# Side-chain changes in a minibinder for a Burkholderiaceae antirepressor protein

The target is an antirepressor protein C-terminal domain-containing protein from Burkholderiaceae.

Target sequence: MALLRAKREAANPYAGCRPVTDVAREFHMRRFDLFEWLERAGWLYRAPDGWRPTDEALSGGWVVLRGRGSVRWVQLAPEGVNEIARRIGITGRAAP

Starting binder: MLERELRRVAGPRAARMLRRLRRLGASERQLRAFIYIAELAADNEYEAALAVIFDEARKARSPLDRRLVRLMRRWLREAMERVDAQ

The predicted pose of the binder on its target:
Amino acid sequence: MALLRAKREAANPYAGCRPVTDVAREFHMRRFDLFEWLERAGWLYRAPDGWRPTDEALSGGWVVLRGRGSVRWVQLAPEGVNEIARRIGITGRAAP
Amino acid sequence: MLERELRRVAGPRAARMLRRLRRLGASERQLRAFIYIAELAADNEYEAALAVIFDEARKARSPLDRRLVRLMRRWLREAMERVDAQ
């Protein structure tokens, strides 16, 4: 573990939130497939400068929008990861 | 940021790109931006890394600035492609 990573995690008010890529790998999905799932589920939408959370997903506590100023990106909150797992487990496949 | 430290955190490709950006005349701010991009990529935070690139593109004023942004974006795209191929 690099010192820079440890300092970043300690100062991060979004501790526990995870990159979409990491969650996709946990669910044995390609990164693009999870983004599409999230879009179809109504959690994210695609803006010209990146993926953005819907008001529904923010209110539900499933996603967060991180960053400051013009540097913004989405991550999945622990509750969001749990909800994805619940929905995938119910359908037996990666469907919203 | 020291090339050696970046190589340890983010690998030899990141260290090589940092060296290249320096030789091309990147400012210290631009070098720090790339270091951040590479650290984020090493943590699989590709959307964050892309956000930093977009911010650098917004700040670009000169042909050199735009060239540096293209290099950083290409570096990140290649890193993402390696992960997506697995």

All structures and binding changes described here come from computational prediction, not from measurement.

## A48M and A51F

In the starting binder, our initial reference, A48 and A51 of helix 4 rest against target W73 and V71, respectively. What happens if both grow?

Prediction: The mutant is predicted to bind much more weakly, and it cannot be placed reliably on the target. Crowding is plausible, but either change could be responsible.

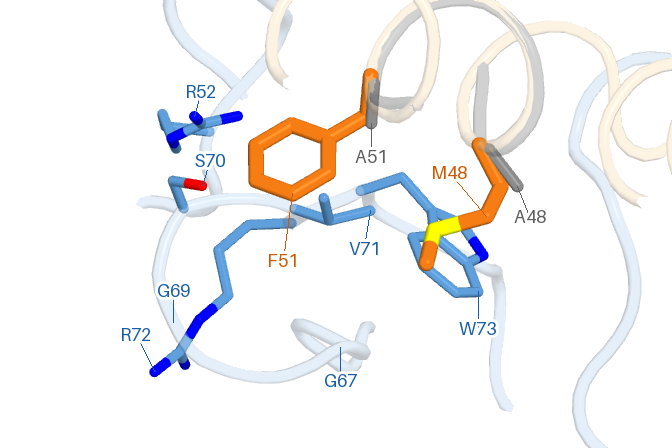
A48M and A51F overlaid on the reference pose near target V71 and W73, with old side chains gray, new ones orange and target residues blue. Dashes in these pictures mark polar contacts in a single prediction; the discussion ignores those that don't recur across predictions.

## F54R

Binder F54, on helix 4, lies against target D49. How does arginine fare beside that acid?

Prediction: Predicted affinity decreases. No dependable pose emerges, but the aromatic surface may matter more than a possible charge pair.

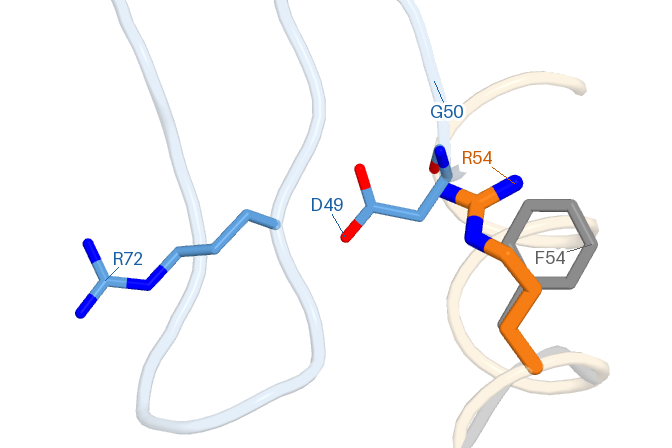
F54R overlaid on the reference pose, near target D49, G50 and R72.

## Y36F and D84L

Binder Y36 on helix 3 grazes target W73, while D84 on helix 5 forms a salt bridge with target R31. What if both lose their polar groups?

Prediction: This mutant is predicted to bind worse, in an uncertain position. Losing the acid may contribute, though the pair does not separate the effects.

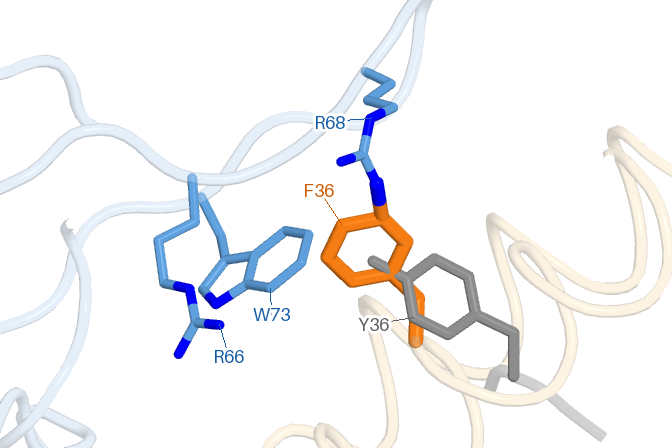
Y36F near target R66, R68 and W73.

## D84Q

What if only binder D84, the partner of target R31, changes, this time to a neutral amide?

Prediction: Predicted affinity again decreases, with no clear placement. Polarity alone appears not to replace the short, charged aspartate.

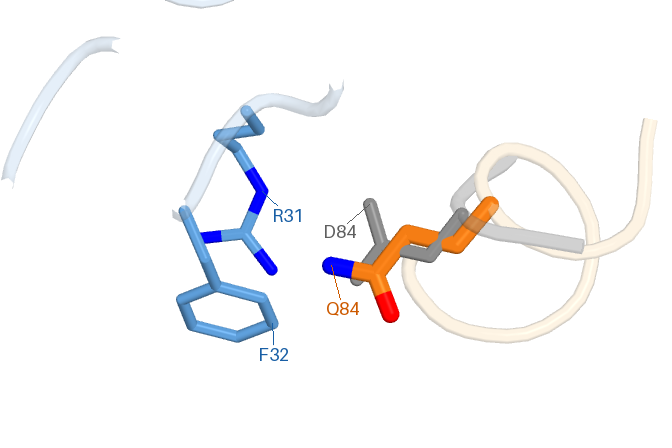
D84Q overlaid on the reference pose, beside target R31 and F32.

## D43E

Binder D43, on helix 3, makes a salt bridge with target R5. What does an extra methylene do?

Prediction: The mutant is predicted to bind more tightly and becomes the reference. E43 gives up that bridge and only brushes target P19, but binder E47 gains a bridge to target R31 and contact with W73. The benefit may therefore be indirect.

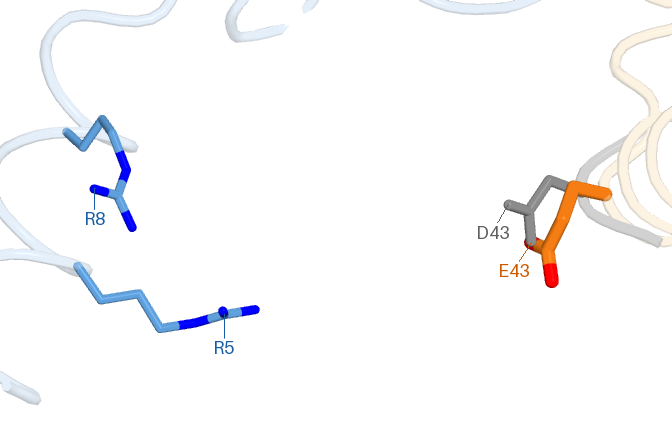
D43E with target R5 and R8.

## E43D and F54D

Binder E43 skims target P19, and F54 meets target D49. What follows if both become aspartate?

Prediction: Predicted affinity decreases sharply, leaving the pose unresolved. Undoing the previous change and putting an acid beside target D49 could both contribute.

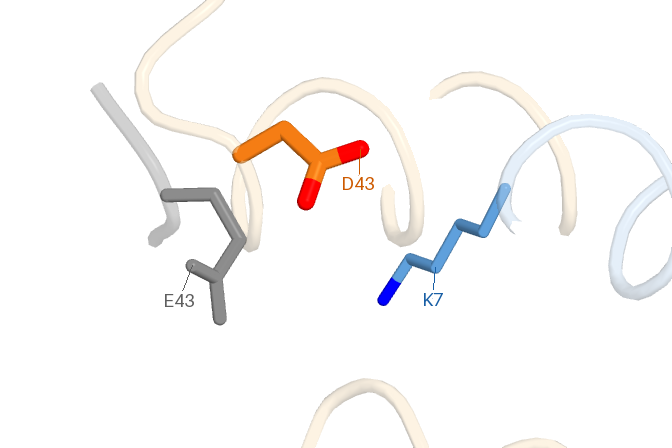
E43D with target K7.

## F54K

How does lysine compare with the ring of binder F54 against target D49?

Prediction: The mutant is predicted to bind more weakly. K54 lies near target R46, the pose shifts, and binder E47 loses contact with target W73. Repulsion may add to the cost of removing the ring, as it might for arginine.

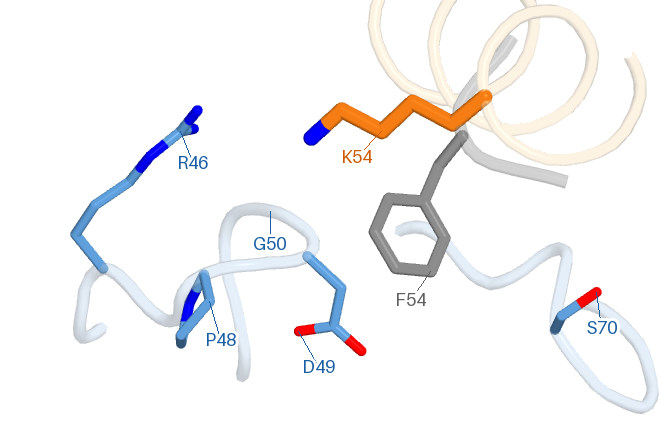
F54K among target R46, P48 and D49.

## E45R

Binder E45, in the loop before helix 4, touches target P19 and hydrogen-bonds to Q75. What if its charge is reversed?

Prediction: This mutant is predicted to bind far worse and has no trustworthy pose. Arginine cannot accept hydrogen bonds as glutamate does, and probably suits this arginine-rich target poorly.

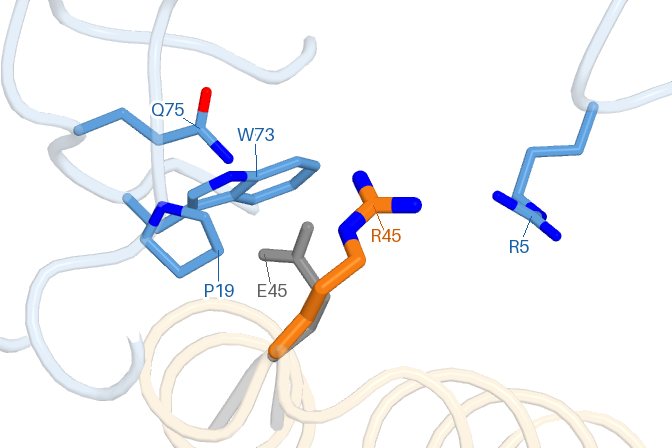
E45R near target R5, P19 and Q75.

## D84Y

Binder D84 still pairs with target R31. What does an aromatic ring do here?

Prediction: Predicted affinity decreases greatly. Y84 lies against target R31, but the salt bridge is gone, and packing apparently does not compensate.

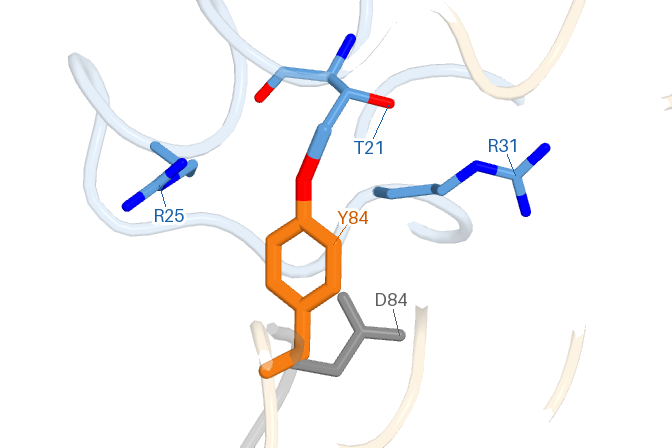
D84Y near target R25 and R31, with the old binder overlaid on the new pose.

## E47Q

Binder E47, on helix 4, forms a salt bridge with target R31 and contacts F35 and W73. What if it keeps its shape but loses its charge?

Prediction: The mutant is predicted to bind worse. Q47 touches target G50, W51 and W73 and hydrogen-bonds to the backbone of W51 and R72, while target V71 exchanges binder D55 for V52. These contacts seem to be worth less than the lost bridge.

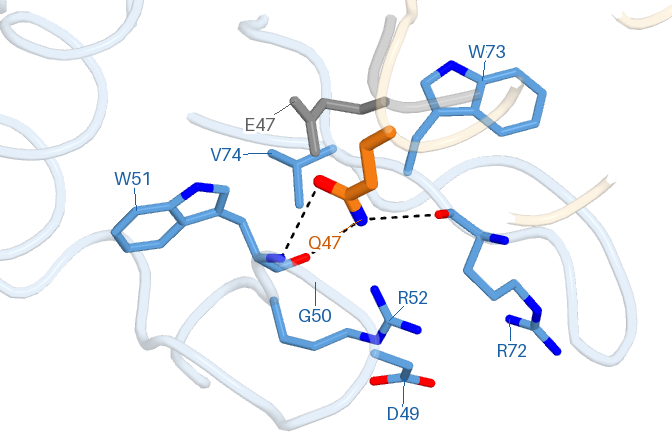
E47Q among target G50, W51, R72 and W73.

## L50E

Binder L50, on helix 4, has no lasting contact with the target. Does an acid here make a difference?

Prediction: Predicted affinity increases, and the change joins the reference. E50 forms a salt bridge with target R31, a likely source of the gain. Binder M80 also meets that arginine, while D84 reaches target R30 and hydrogen-bonds to the R31 backbone.

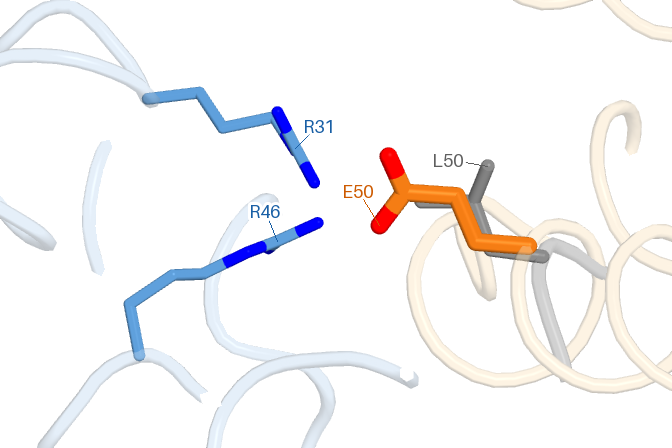
L50E with target R31 and R46.

## E47R and R58K

Binder E47 engages target R31, F35 and W73, while R58, farther along helix 4, hydrogen-bonds to target S70. What comes of reversing one charge and preserving the other?

Prediction: The mutant is predicted to bind much more weakly, with no reliable arrangement. Repulsion between binder R47 and target R31 is a reasonable suspect, although neither change is isolated.

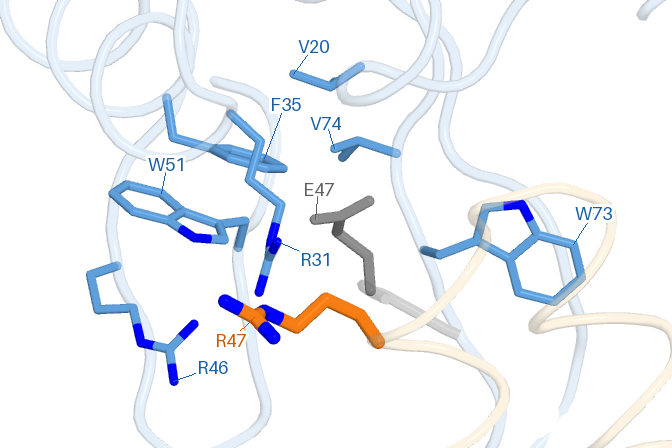
E47R near target R31, F35 and W73.

## A48G

The methyl group of binder A48 sits against target W73. What if it is removed?

Prediction: This mutant is predicted to bind better and becomes the reference. G48 hardly reaches target W73, but binder L40 now contacts that ring and E45 hydrogen-bonds to it, which may explain the gain. Binder D84 recovers its bridge to target R31, while the contacts M80 and D84 gained with L50E disappear.

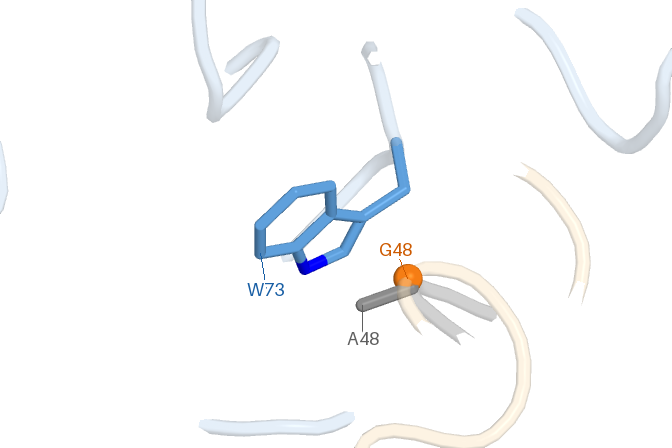
A48G beside target W73.

## Y46F and G48F

On helix 4, binder Y46 rests on target T21, and G48 grazes target W73. How does phenylalanine fare at both sites?

Prediction: Predicted affinity increases, and both changes are carried forward. F46 contacts target T21 and R31, and F48 spans target V71 and W73. Binder L40 and E45 release target W73, and binder D84 loses its salt bridge, but R58, M80 and D84 gain packing. Added hydrophobic contact may help, though neither change can take sole credit.

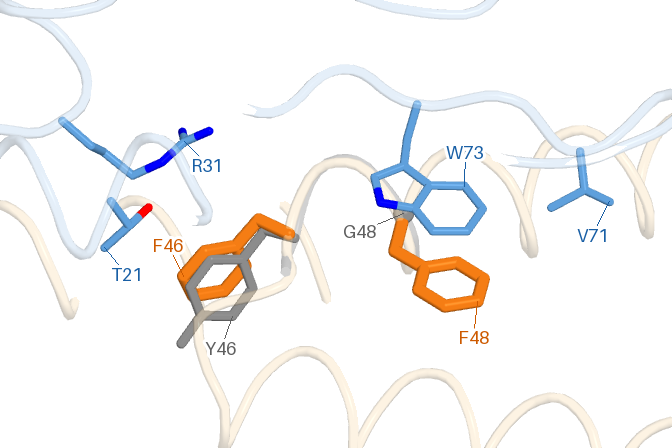
Y46F and G48F with target T21, R31, V71 and W73.

## E47V

Binder E47 touches target F35 and W73 as well as pairing with R31. What about a small hydrophobic side chain here?

Prediction: The mutant is predicted to bind far worse, and its placement is uncertain. Together with the glutamine and arginine mutants, this suggests that the position needs its negative charge.

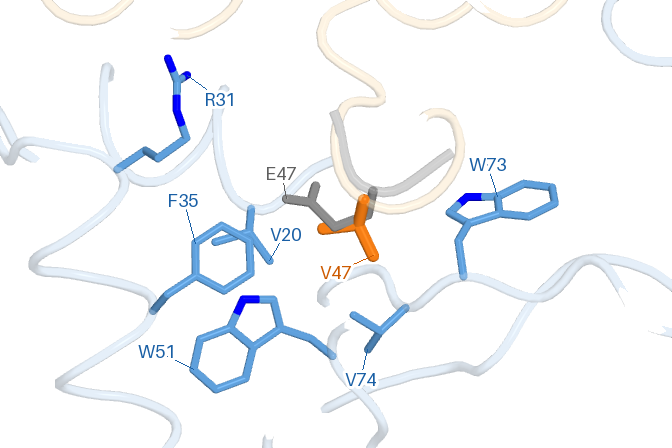
E47V near target R31, F35 and W73.

## A51L

Binder A51 lies against target V71. What happens when it alone is enlarged?

Prediction: Predicted affinity decreases steeply. L51 reaches target V71 and R72, but binder D55 and R58 lose their hydrogen bonds to target S70, and D55 leaves target V71. The bulk probably props this stretch away, which might also apply to A51F.

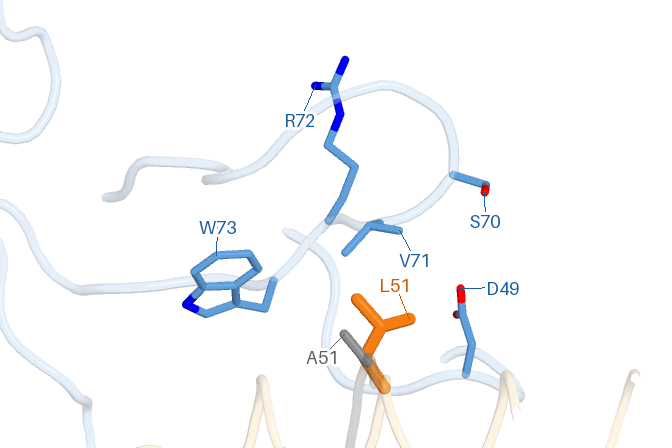
A51L beside target S70, V71 and R72.

## R58V

Binder R58 both leans on target S70 and hydrogen-bonds to it. What is the effect of valine?

Prediction: Predicted affinity is about the same, and the reference keeps R58. V58 makes no consistent contact, while binder A51 picks up target R72. The arginine's hydrogen bond appears dispensable.

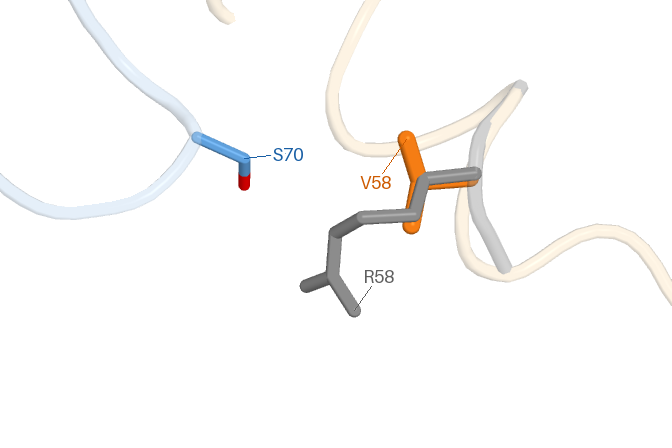
R58V with target S70.

## M80Y and D84Y

On helix 5, binder M80 touches target R31. Binder D84 contacts target R30 and R31 and hydrogen-bonds to the backbone of R31 and F32. What if both become tyrosine?

Prediction: The mutant is predicted to bind much more weakly, without a well-defined pose. This agrees with D84Y alone, leaving the effect of M80Y unknown.

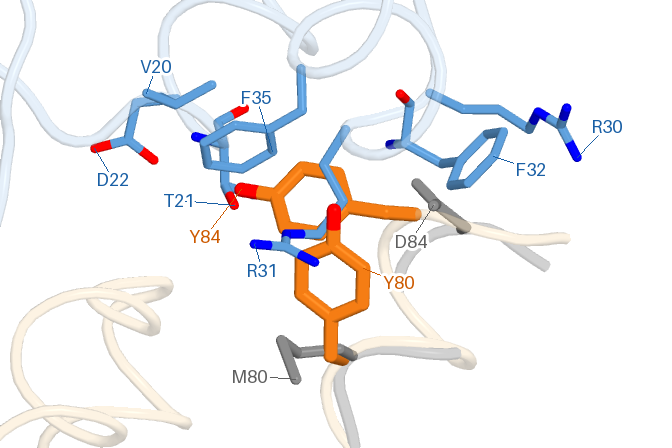
M80Y and D84Y overlaid on the reference pose, near target R30, R31 and F32.

## F48A and V52A

Binder F48 covers target V71 and W73, while V52, a turn along the helix, just reaches target V71. What if both shrink to alanine?

Prediction: This mutant is predicted to bind far worse. A48 keeps only target W73, and A52 still brushes target V71. Target S70 loses its hydrogen bond with binder D55 and its packing with R58. The missing ring is a likely cause, but V52A may contribute.

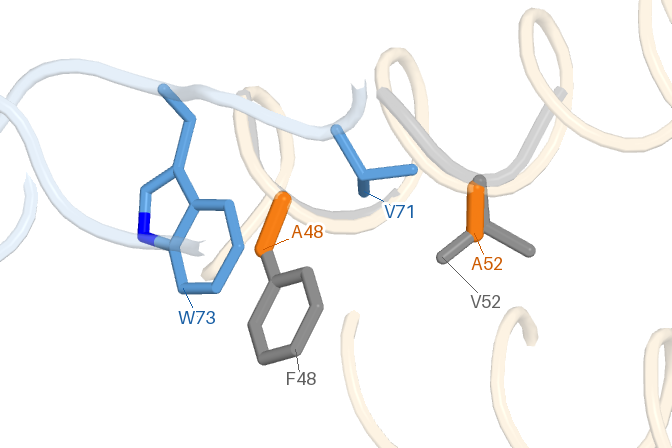
F48A and V52A with target V71 and W73.

## What this target wants from a binder

The best design overall carries D43E, Y46F, A48F and L50E, and is predicted to bind much more tightly than the start.

Final binder: MLERELRRVAGPRAARMLRRLRRLGASERQLRAFIYIAELAAENEFEFAEAVIFDEARKARSPLDRRLVRLMRRWLREAMERVDAQ

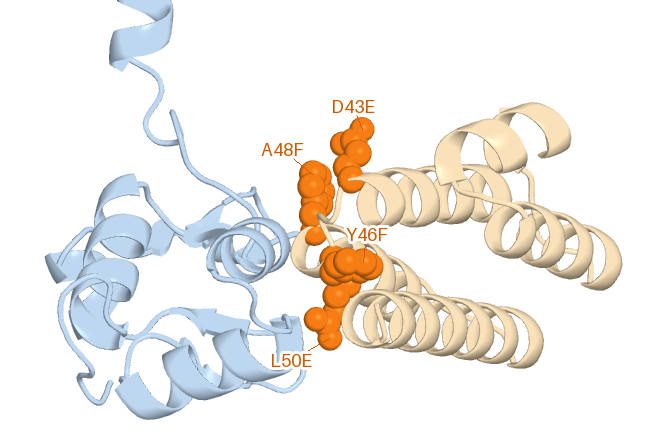
The final complex, with the target pale blue, the binder pale orange and side chains that differ from the start as orange spheres.

The predictions favor acids facing the target's arginines. Binder E47 pairs with target R31, and E50 pairs with target R46 in the final model. Binder D84, which ends up hydrogen-bonded to the target backbone at R31 and F32, is preferred to every replacement tried. Glutamate is also favored at binder positions 43 and 45, flanking the untested N44, which hydrogen-bonds to target D22.

Along helix 4, the predictions favor phenylalanines at 46 and 48, taken together, against target T21, R31, V71 and W73, and another at 54 against target P48 and D49. Position 48 follows no simple size rule, since glycine also outranks alanine. Position 51 is best kept small, apparently letting binder D55 reach target S70, whereas 58 tolerates valine.

The changes to avoid, on these predictions, are positive charge at binder positions 45, 47 and 54, loss of the acid at 47 or 84, and bulk at 51.